# Fitting a minibinder to an anti-sigma factor kinase

The chemical problem at this site was to cover oily and charged surfaces with one small protein. The target, an anti-sigma regulatory factor (Ser/Thr protein kinase) from Streptosporangium saharense, offered a proline-rich loop, exposed hydrophobic helix faces, and both acidic and basic side chains. Burying hydrocarbon generally helps binding, whereas burying a charge without a partner is costly.

Target sequence: MAELAFCLPDLPDVRDFAEAHAVQGGMTRERLADFLVAVNEVATNAVTHGHPTAKAVMRIWCVGRTLVVEVHDEGHWDPETPPGETPPAPFATSGMGLWVARMVSSDIRFETGAAGTFITMFFKV

The 66-residue starting binder, which served as the first reference: MTKEKKELYKLLNKMIANMKKNYPSVDKEELKEIREEAKKDVDLEHFKKLIEVQKKAVLKDVDKRN

Here is the predicted structure of the unmutated complex.
Amino acid sequence: MAELAFCLPDLPDVRDFAEAHAVQGGMTRERLADFLVAVNEVATNAVTHGHPTAKAVMRIWCVGRTLVVEVHDEGHWDPETPPGETPPAPFATSGMGLWVARMVSSDIRFETGAAGTFITMFFKV
Amino acid sequence: MTKEKKELYKLLNKMIANMKKNYPSVDKEELKEIREEAKKDVDLEHFKKLIEVQKKAVLKDVDKRN
């Protein structure tokens, strides 16, 4: 498991970190594009989520032939409506980036609570 | 254009602006073409097209590093 703490100015480093681990894991070029798009949207969401000085942590590991990416931030969202499950809609203030991440990942999960929000993505390598 | 379609078009334009900011290598002419098509009647297919343009830009950046 590899880990990177980041804030808004660090987003380019987050992409480089994720790319290096995906390539080392043997991810194909086509899947790498999906992966990096999803990583960028989720990482951006985490450091812009509700609080402008938000910090986040990205964790990456493999389970068999699946690359797992977890992004943890201390933000909160309404548990009645999980983000990213619906396509873009009128009056949505957030969720576009997460909808993009859902469209390109094999699976994505959201958990929120006292410790903040955890977004976990799964990609085949 | 309905109120819902106007808001959807605003979201499309926000996505385009973010792509230009975050991916300097993005094909701006493709973005312009998608925006022009969406101006007539925006739908989910325009967003899927933007995702494909985003993927191309990401791969360009990967290729520059390798």

All structures and binding effects described here came from computation, not experiment.

## p.Leu59Ala

According to the structural model, p.Leu59Ala decreased binding. Leu59, on the binder's third helix, had rested against the target's Arg29 and Ala33, whereas the mutant could not be placed reliably. Alanine probably lacked the reach to cover that patch.

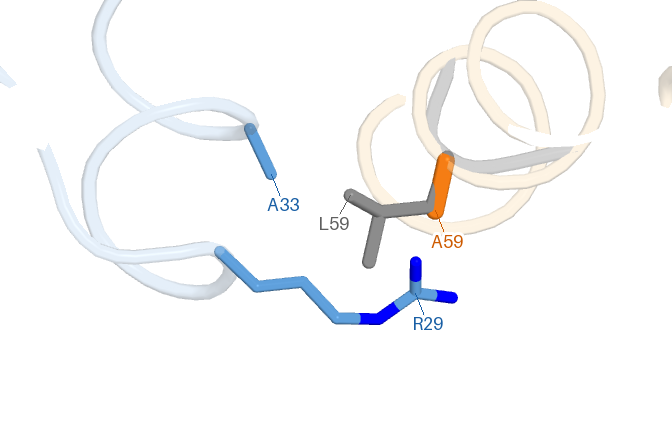
The p.Leu59Ala mutant is overlaid on the reference pose near target Arg29 and Ala33, with the old side chain gray, the new one orange and target residues blue. Here and below, any dashes link polar atoms that lie close in one sampled model; the text goes by what most predictions agree on, which may be fewer bonds.

## p.Leu59Phe

The p.Leu59Phe mutant was also dropped, with weaker predicted binding. Its placement was uncertain, so nothing showed that the ring could take over leucine's contacts with target Arg29 and Ala33. Since smaller and larger hydrophobic residues both lost ground, leucine's shape seemed to matter.

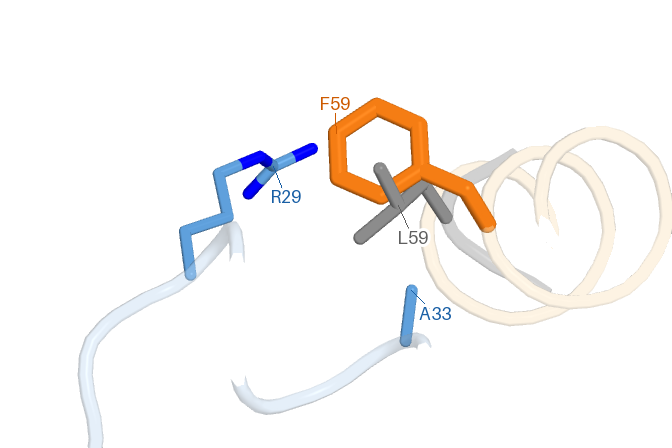
The p.Leu59Phe mutation is shown beside target Arg29 and Ala33.

## p.Ile51Ser

Introducing p.Ile51Ser gave looser predicted binding. Ile51, in the binder's third helix, had packed against target Trp99 and Val100, and the mutant had no dependable binding orientation. A small, polar serine would be a poor cover for an indole and a branched hydrocarbon.

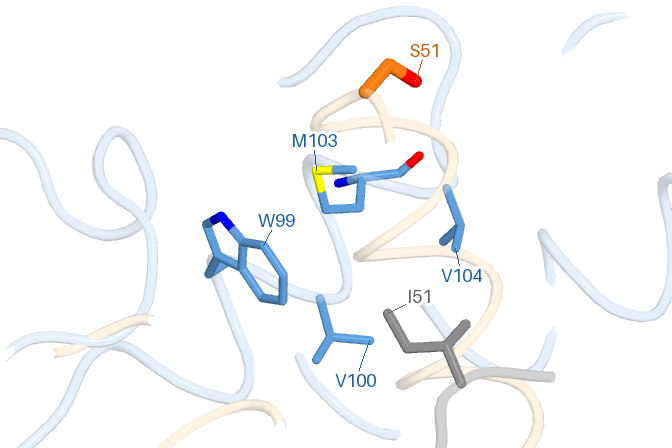
The p.Ile51Ser mutant is overlaid on the reference pose near target Trp99, Val100, Met103 and Val104.

## p.Glu7Gln

In the model, p.Glu7Gln left binding about the same, and the reference stayed. Glu7, on the binder's first helix, had leaned on target Pro90. Glutamine has similar dimensions without the charge, so it might pack similarly, but the mutant's pose was too uncertain to confirm that.

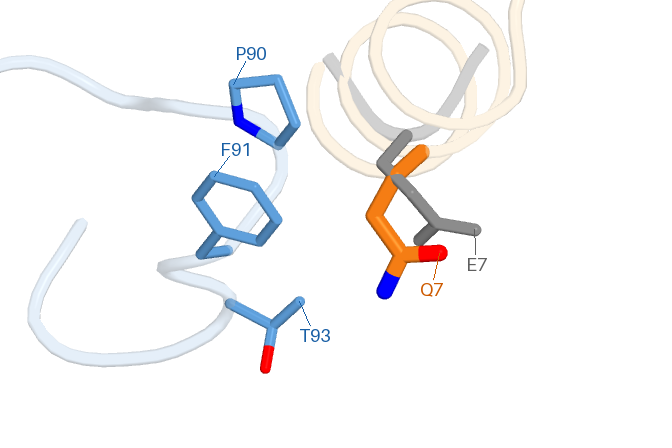
The p.Glu7Gln mutation is shown near target Pro90, Phe91 and Thr93.

## p.Val58Tyr

The p.Val58Tyr mutant was set aside as a weaker predicted binder. Val58, on the binder's third helix, had touched target Leu36. No trustworthy arrangement emerged with tyrosine, whose long ring may have been too bulky to fit between the helices.

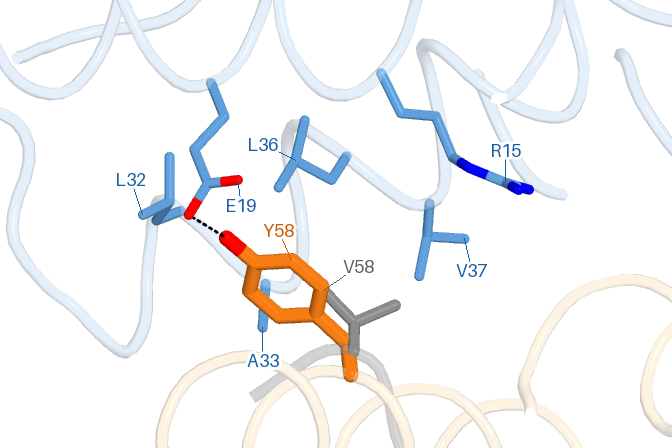
The p.Val58Tyr mutation is shown among target Arg15, Glu19, Leu32, Ala33, Leu36 and Val37.

## p.Val58Ser

With p.Val58Ser, predicted binding loosened as well, and the complex was again poorly defined. Serine could hardly have been too large, but it offered little hydrocarbon to replace valine's contact with target Leu36. The position appeared to need something both compact and nonpolar.

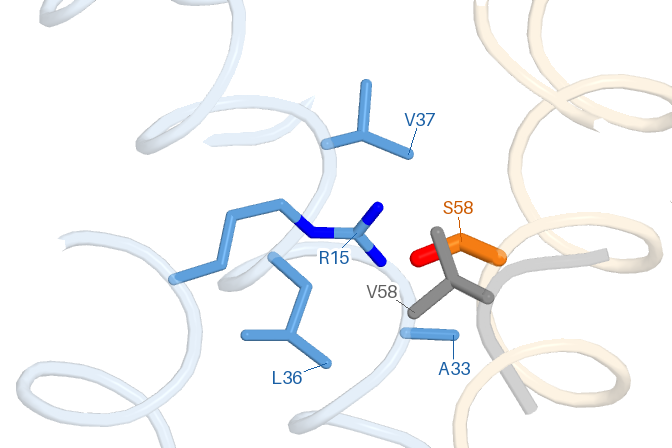
The p.Val58Ser mutation is shown near target Arg15, Ala33, Leu36 and Val37.

## p.Gln54His

The model indicated that p.Gln54His left binding essentially unaffected, so it was not adopted. Gln54, on the binder's third helix, had packed on target Val37 and hydrogen-bonded to Glu41. Histidine kept the packing but lost the bond, while binder Met15 gained contact with target Met96. Either these changes offset each other or the bond contributed little.

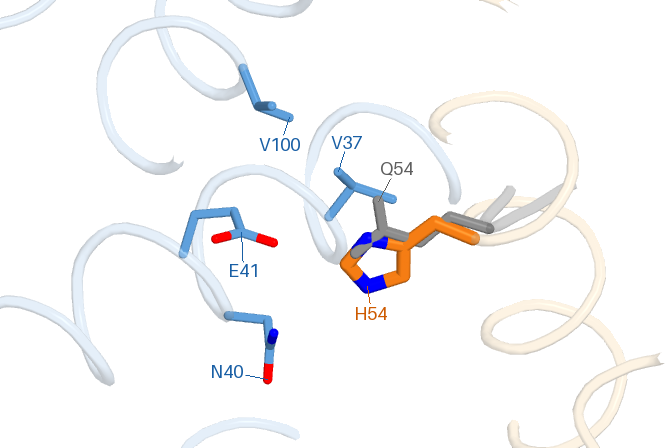
The p.Gln54His mutation is shown with target Val37, Asn40, Glu41 and Val100.

## p.Arg65Lys

The p.Arg65Lys mutant was a keeper, with far better predicted binding, and became the reference. At the end of the binder's third helix, Arg65 had both packed against and formed salt bridges with target Asp16 and Glu19. Lysine retained the salt bridges without the packing.

Far away, binder Glu7 gained contact with target Phe91, and binder Leu8 with Ala89. The slimmer cation may have satisfied the acidic pair while letting the first helix settle against the loop, although the contacts did not fully explain so large a gain.

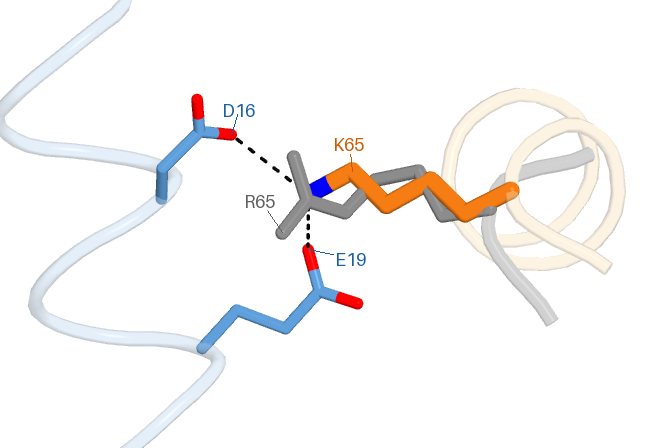
The p.Arg65Lys mutation is shown with target Asp16 and Glu19.

## p.Ile51Phe

Putting p.Ile51Phe into the new reference gave far looser predicted binding. Here binder Ile51 had nestled against target Trp99, Val100 and Met103, but the phenylalanine mutant could not be positioned with confidence. Taken with the serine result, this suggested that hydrophobic character had to come in the right size and shape.

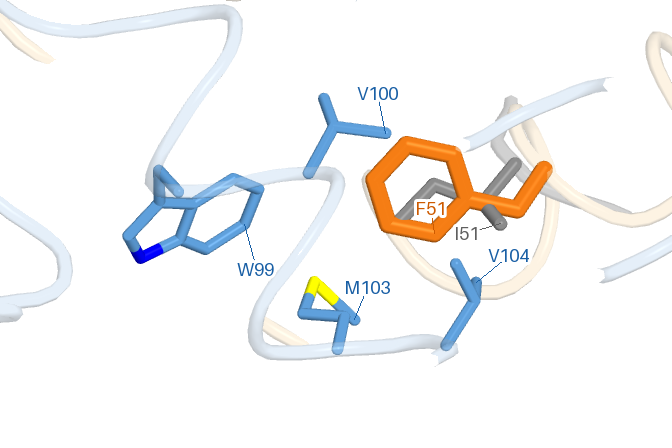
The p.Ile51Phe mutation is shown among target Trp99, Val100, Met103 and Val104.

## p.Lys14Glu

According to the model, p.Lys14Glu increased binding, and it joined Lys65 in the reference. Neither lysine nor glutamate at this position on the binder's first helix touched the target consistently, so direct contacts did not explain the gain. Reversing the charge might have eased repulsion within the lysine-rich binder or altered longer-range electrostatics.

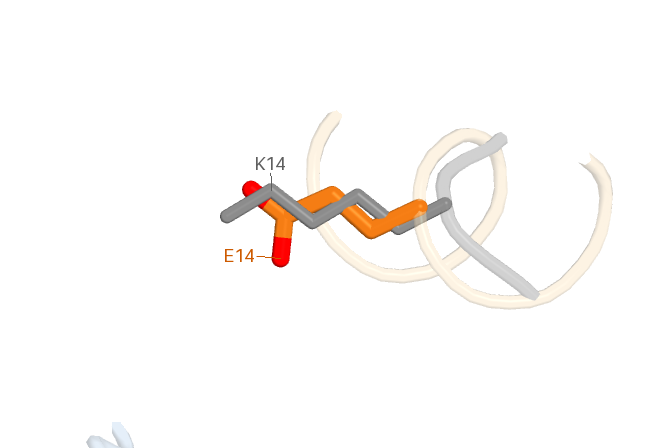
The p.Lys14Glu mutation is shown with no target residue close enough to draw.

## p.Glu33Lys

The p.Glu33Lys mutant brought no real predicted gain or loss and was not retained. This position on the binder's second helix had no lasting target contact with either charge. Binder Leu11 picked up a contact with target Met96, also seen in the starting design, without apparent benefit.

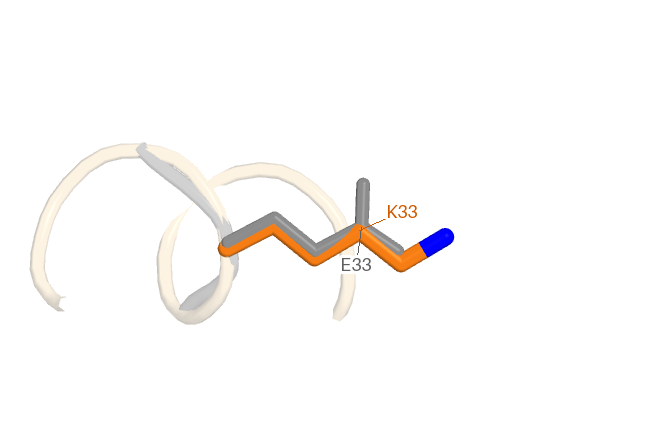
The p.Glu33Lys mutation is shown with no target residue in drawing range.

## p.Lys48Tyr

Introducing p.Lys48Tyr produced tighter predicted binding, and the reference now carried Glu14, Tyr48 and Lys65. Lys48, on the binder's third helix, had only grazed target Met103, whereas tyrosine packed against Trp99. Its ring probably covered more of the indole, extending the hydrophobic patch already formed by binder Leu44, Phe47 and Ile51.

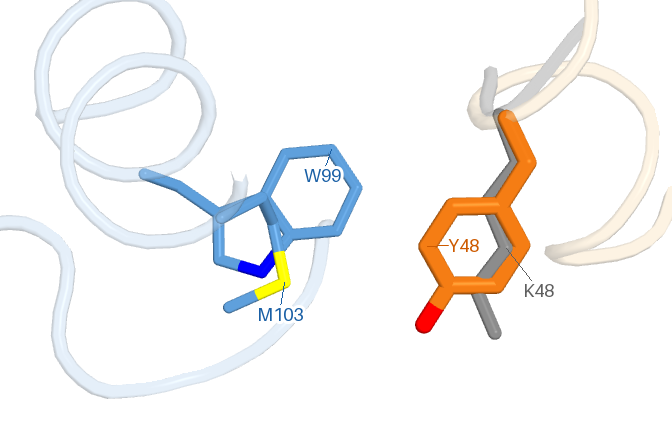
The p.Lys48Tyr mutation is shown beside target Trp99 and Met103.

## p.Ile51Thr

In the structural model, p.Ile51Thr decreased binding sharply. Isoleucine's contacts with target Trp99, Val100 and Met103 gave way to an unresolved binding mode. Threonine shares isoleucine's beta branching, but it is shorter and carries a hydroxyl. Alongside serine and phenylalanine, it pointed to a need for a medium-sized, fully nonpolar side chain.

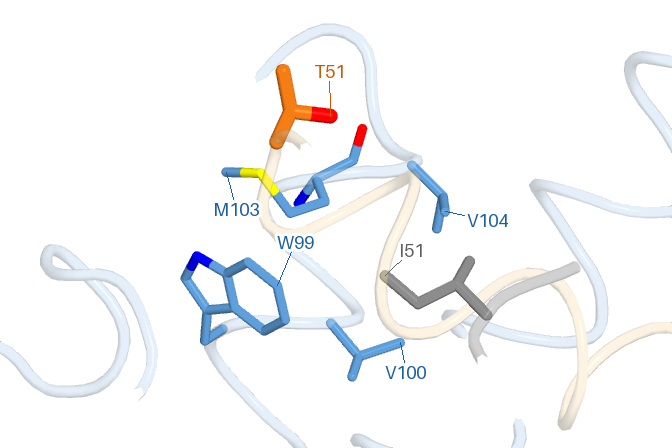
The p.Ile51Thr mutant is overlaid on the reference pose near target Trp99, Val100, Met103 and Val104.

## p.Asn22Leu

The p.Asn22Leu mutant was predicted to bind less well and was dropped. Asn22, at the end of the binder's first helix, had made a backbone hydrogen bond to target Asn40. Leucine kept it, added a backbone bond to target Arg15 and packed on Thr44. The added contacts did not account for the decline. Perhaps asparagine, which is common at helix ends, better suited the local backbone.

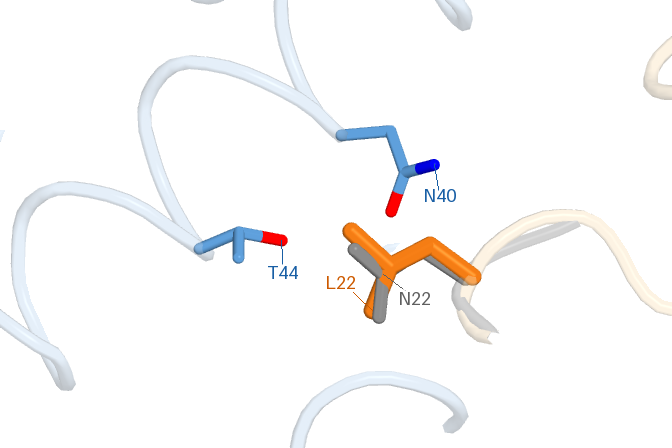
The p.Asn22Leu mutation is shown near target Asn40 and Thr44.

## p.Phe47His

With p.Phe47His, predicted binding became far looser. Phe47, on the binder's third helix, had bridged target Pro88, Met96 and Trp99; histidine kept the latter two but lost Pro88. Binder Leu8 also came away from target Pro88 and Ala89, and binder Asn22 lost its backbone bond to Asn40. The smaller, more polar ring apparently failed to hold the loop and helix surfaces together, with effects reaching along the binder's first helix.

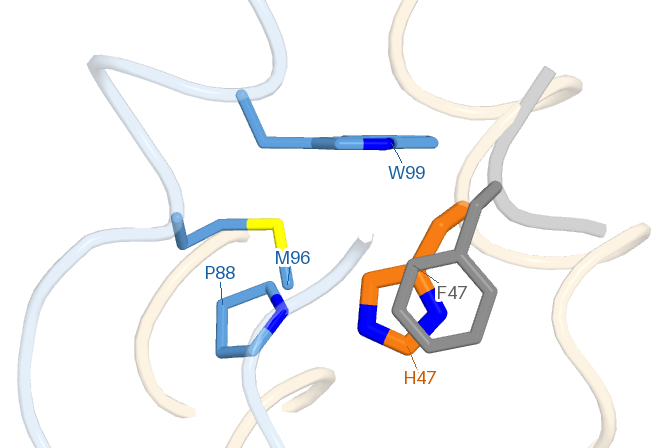
The p.Phe47His mutation is shown with target Pro88, Met96 and Trp99.

## p.Val58Ile

The model showed p.Val58Ile decreasing binding, so valine stayed. In the reference, binder Val58 had touched target Ala33, Leu36 and Val37; isoleucine kept Leu36 and Val37 but lost Ala33. Even one extra carbon seemed to disturb the fit, consistent with the compact, nonpolar preference suggested by tyrosine and serine.

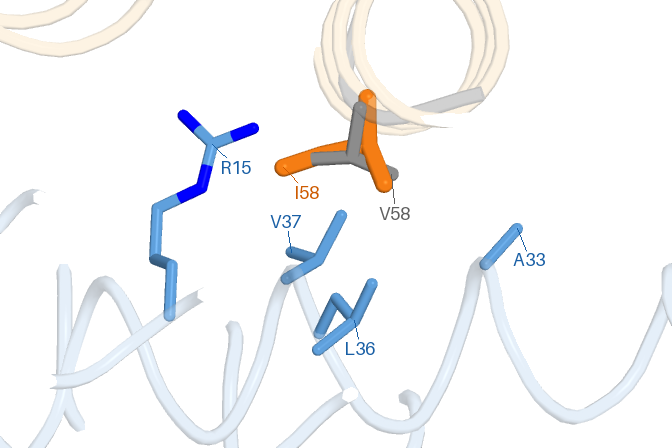
The p.Val58Ile mutation is shown among target Arg15, Ala33, Leu36 and Val37.

## p.Glu45Lys

The p.Glu45Lys mutant made no appreciable difference to predicted binding and was not carried forward. Although it sat on the binder's third helix beside the contacting Leu44, neither side chain engaged the target steadily. It probably faced solvent, where either charge could be accommodated.

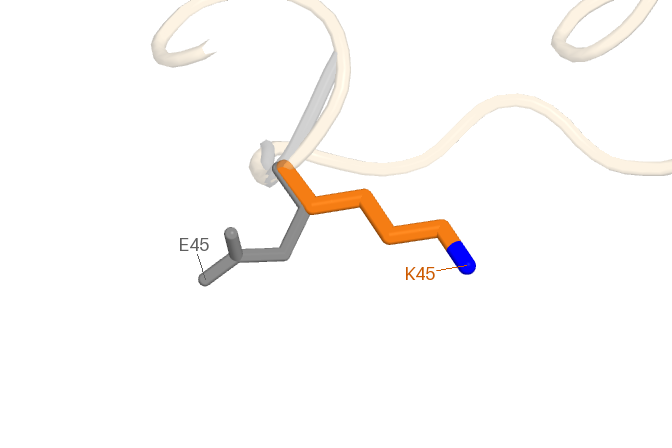
The p.Glu45Lys mutation is shown with no target residue near enough to include.

## The resulting design

The best design was p.Lys14Glu/p.Lys48Tyr/p.Arg65Lys. It was predicted to bind far better than the starting binder, with a confidently modelled interface.

Final sequence: MTKEKKELYKLLNEMIANMKKNYPSVDKEELKEIREEAKKDVDLEHFYKLIEVQKKAVLKDVDKKN

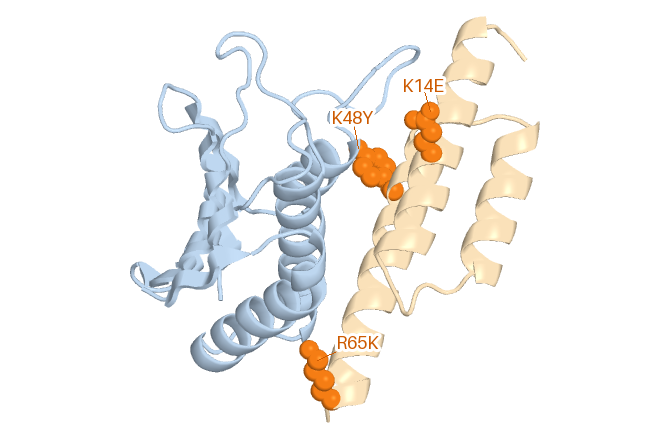
The whole final complex is shown with the target pale blue, the binder pale orange and the side chains that differ from the start as orange spheres.

## What this target wanted from a binder

The predictions favored closely fitted hydrophobic side chains along the binder's third helix. Phe47 spanned target Pro88, Met96 and Trp99, Ile51 covered Trp99, Val100 and Met103, and Tyr48 added an aromatic contact with Trp99. Farther along, compact Val58 suited target Ala33, Leu36 and Val37, while Leu59 suited Arg29 and Ala33. The binder's first helix supplied further packing against the Pro88 to Phe91 loop and Met96.

At the charged end, the predictions favored lysine over arginine at binder position 65, opposite target Asp16 and Glu19. Binder Lys55 and Asp63 paired with target Asp34 and Arg29, although neither was varied. Away from the interface, Glu14 was preferred to lysine, while charge reversals at binder positions 33 and 45 made little difference.

The changes to avoid, by these predictions, were polar replacements at binder positions 47, 51 and 58, larger side chains at 51, 58 and 59, trimming Leu59 to alanine, and leucine at 22 despite its added contacts. Extra bulk paid off at position 48, where the original side chain had hardly reached the target, while the residues already fitted against its hydrophobic surfaces were best left alone.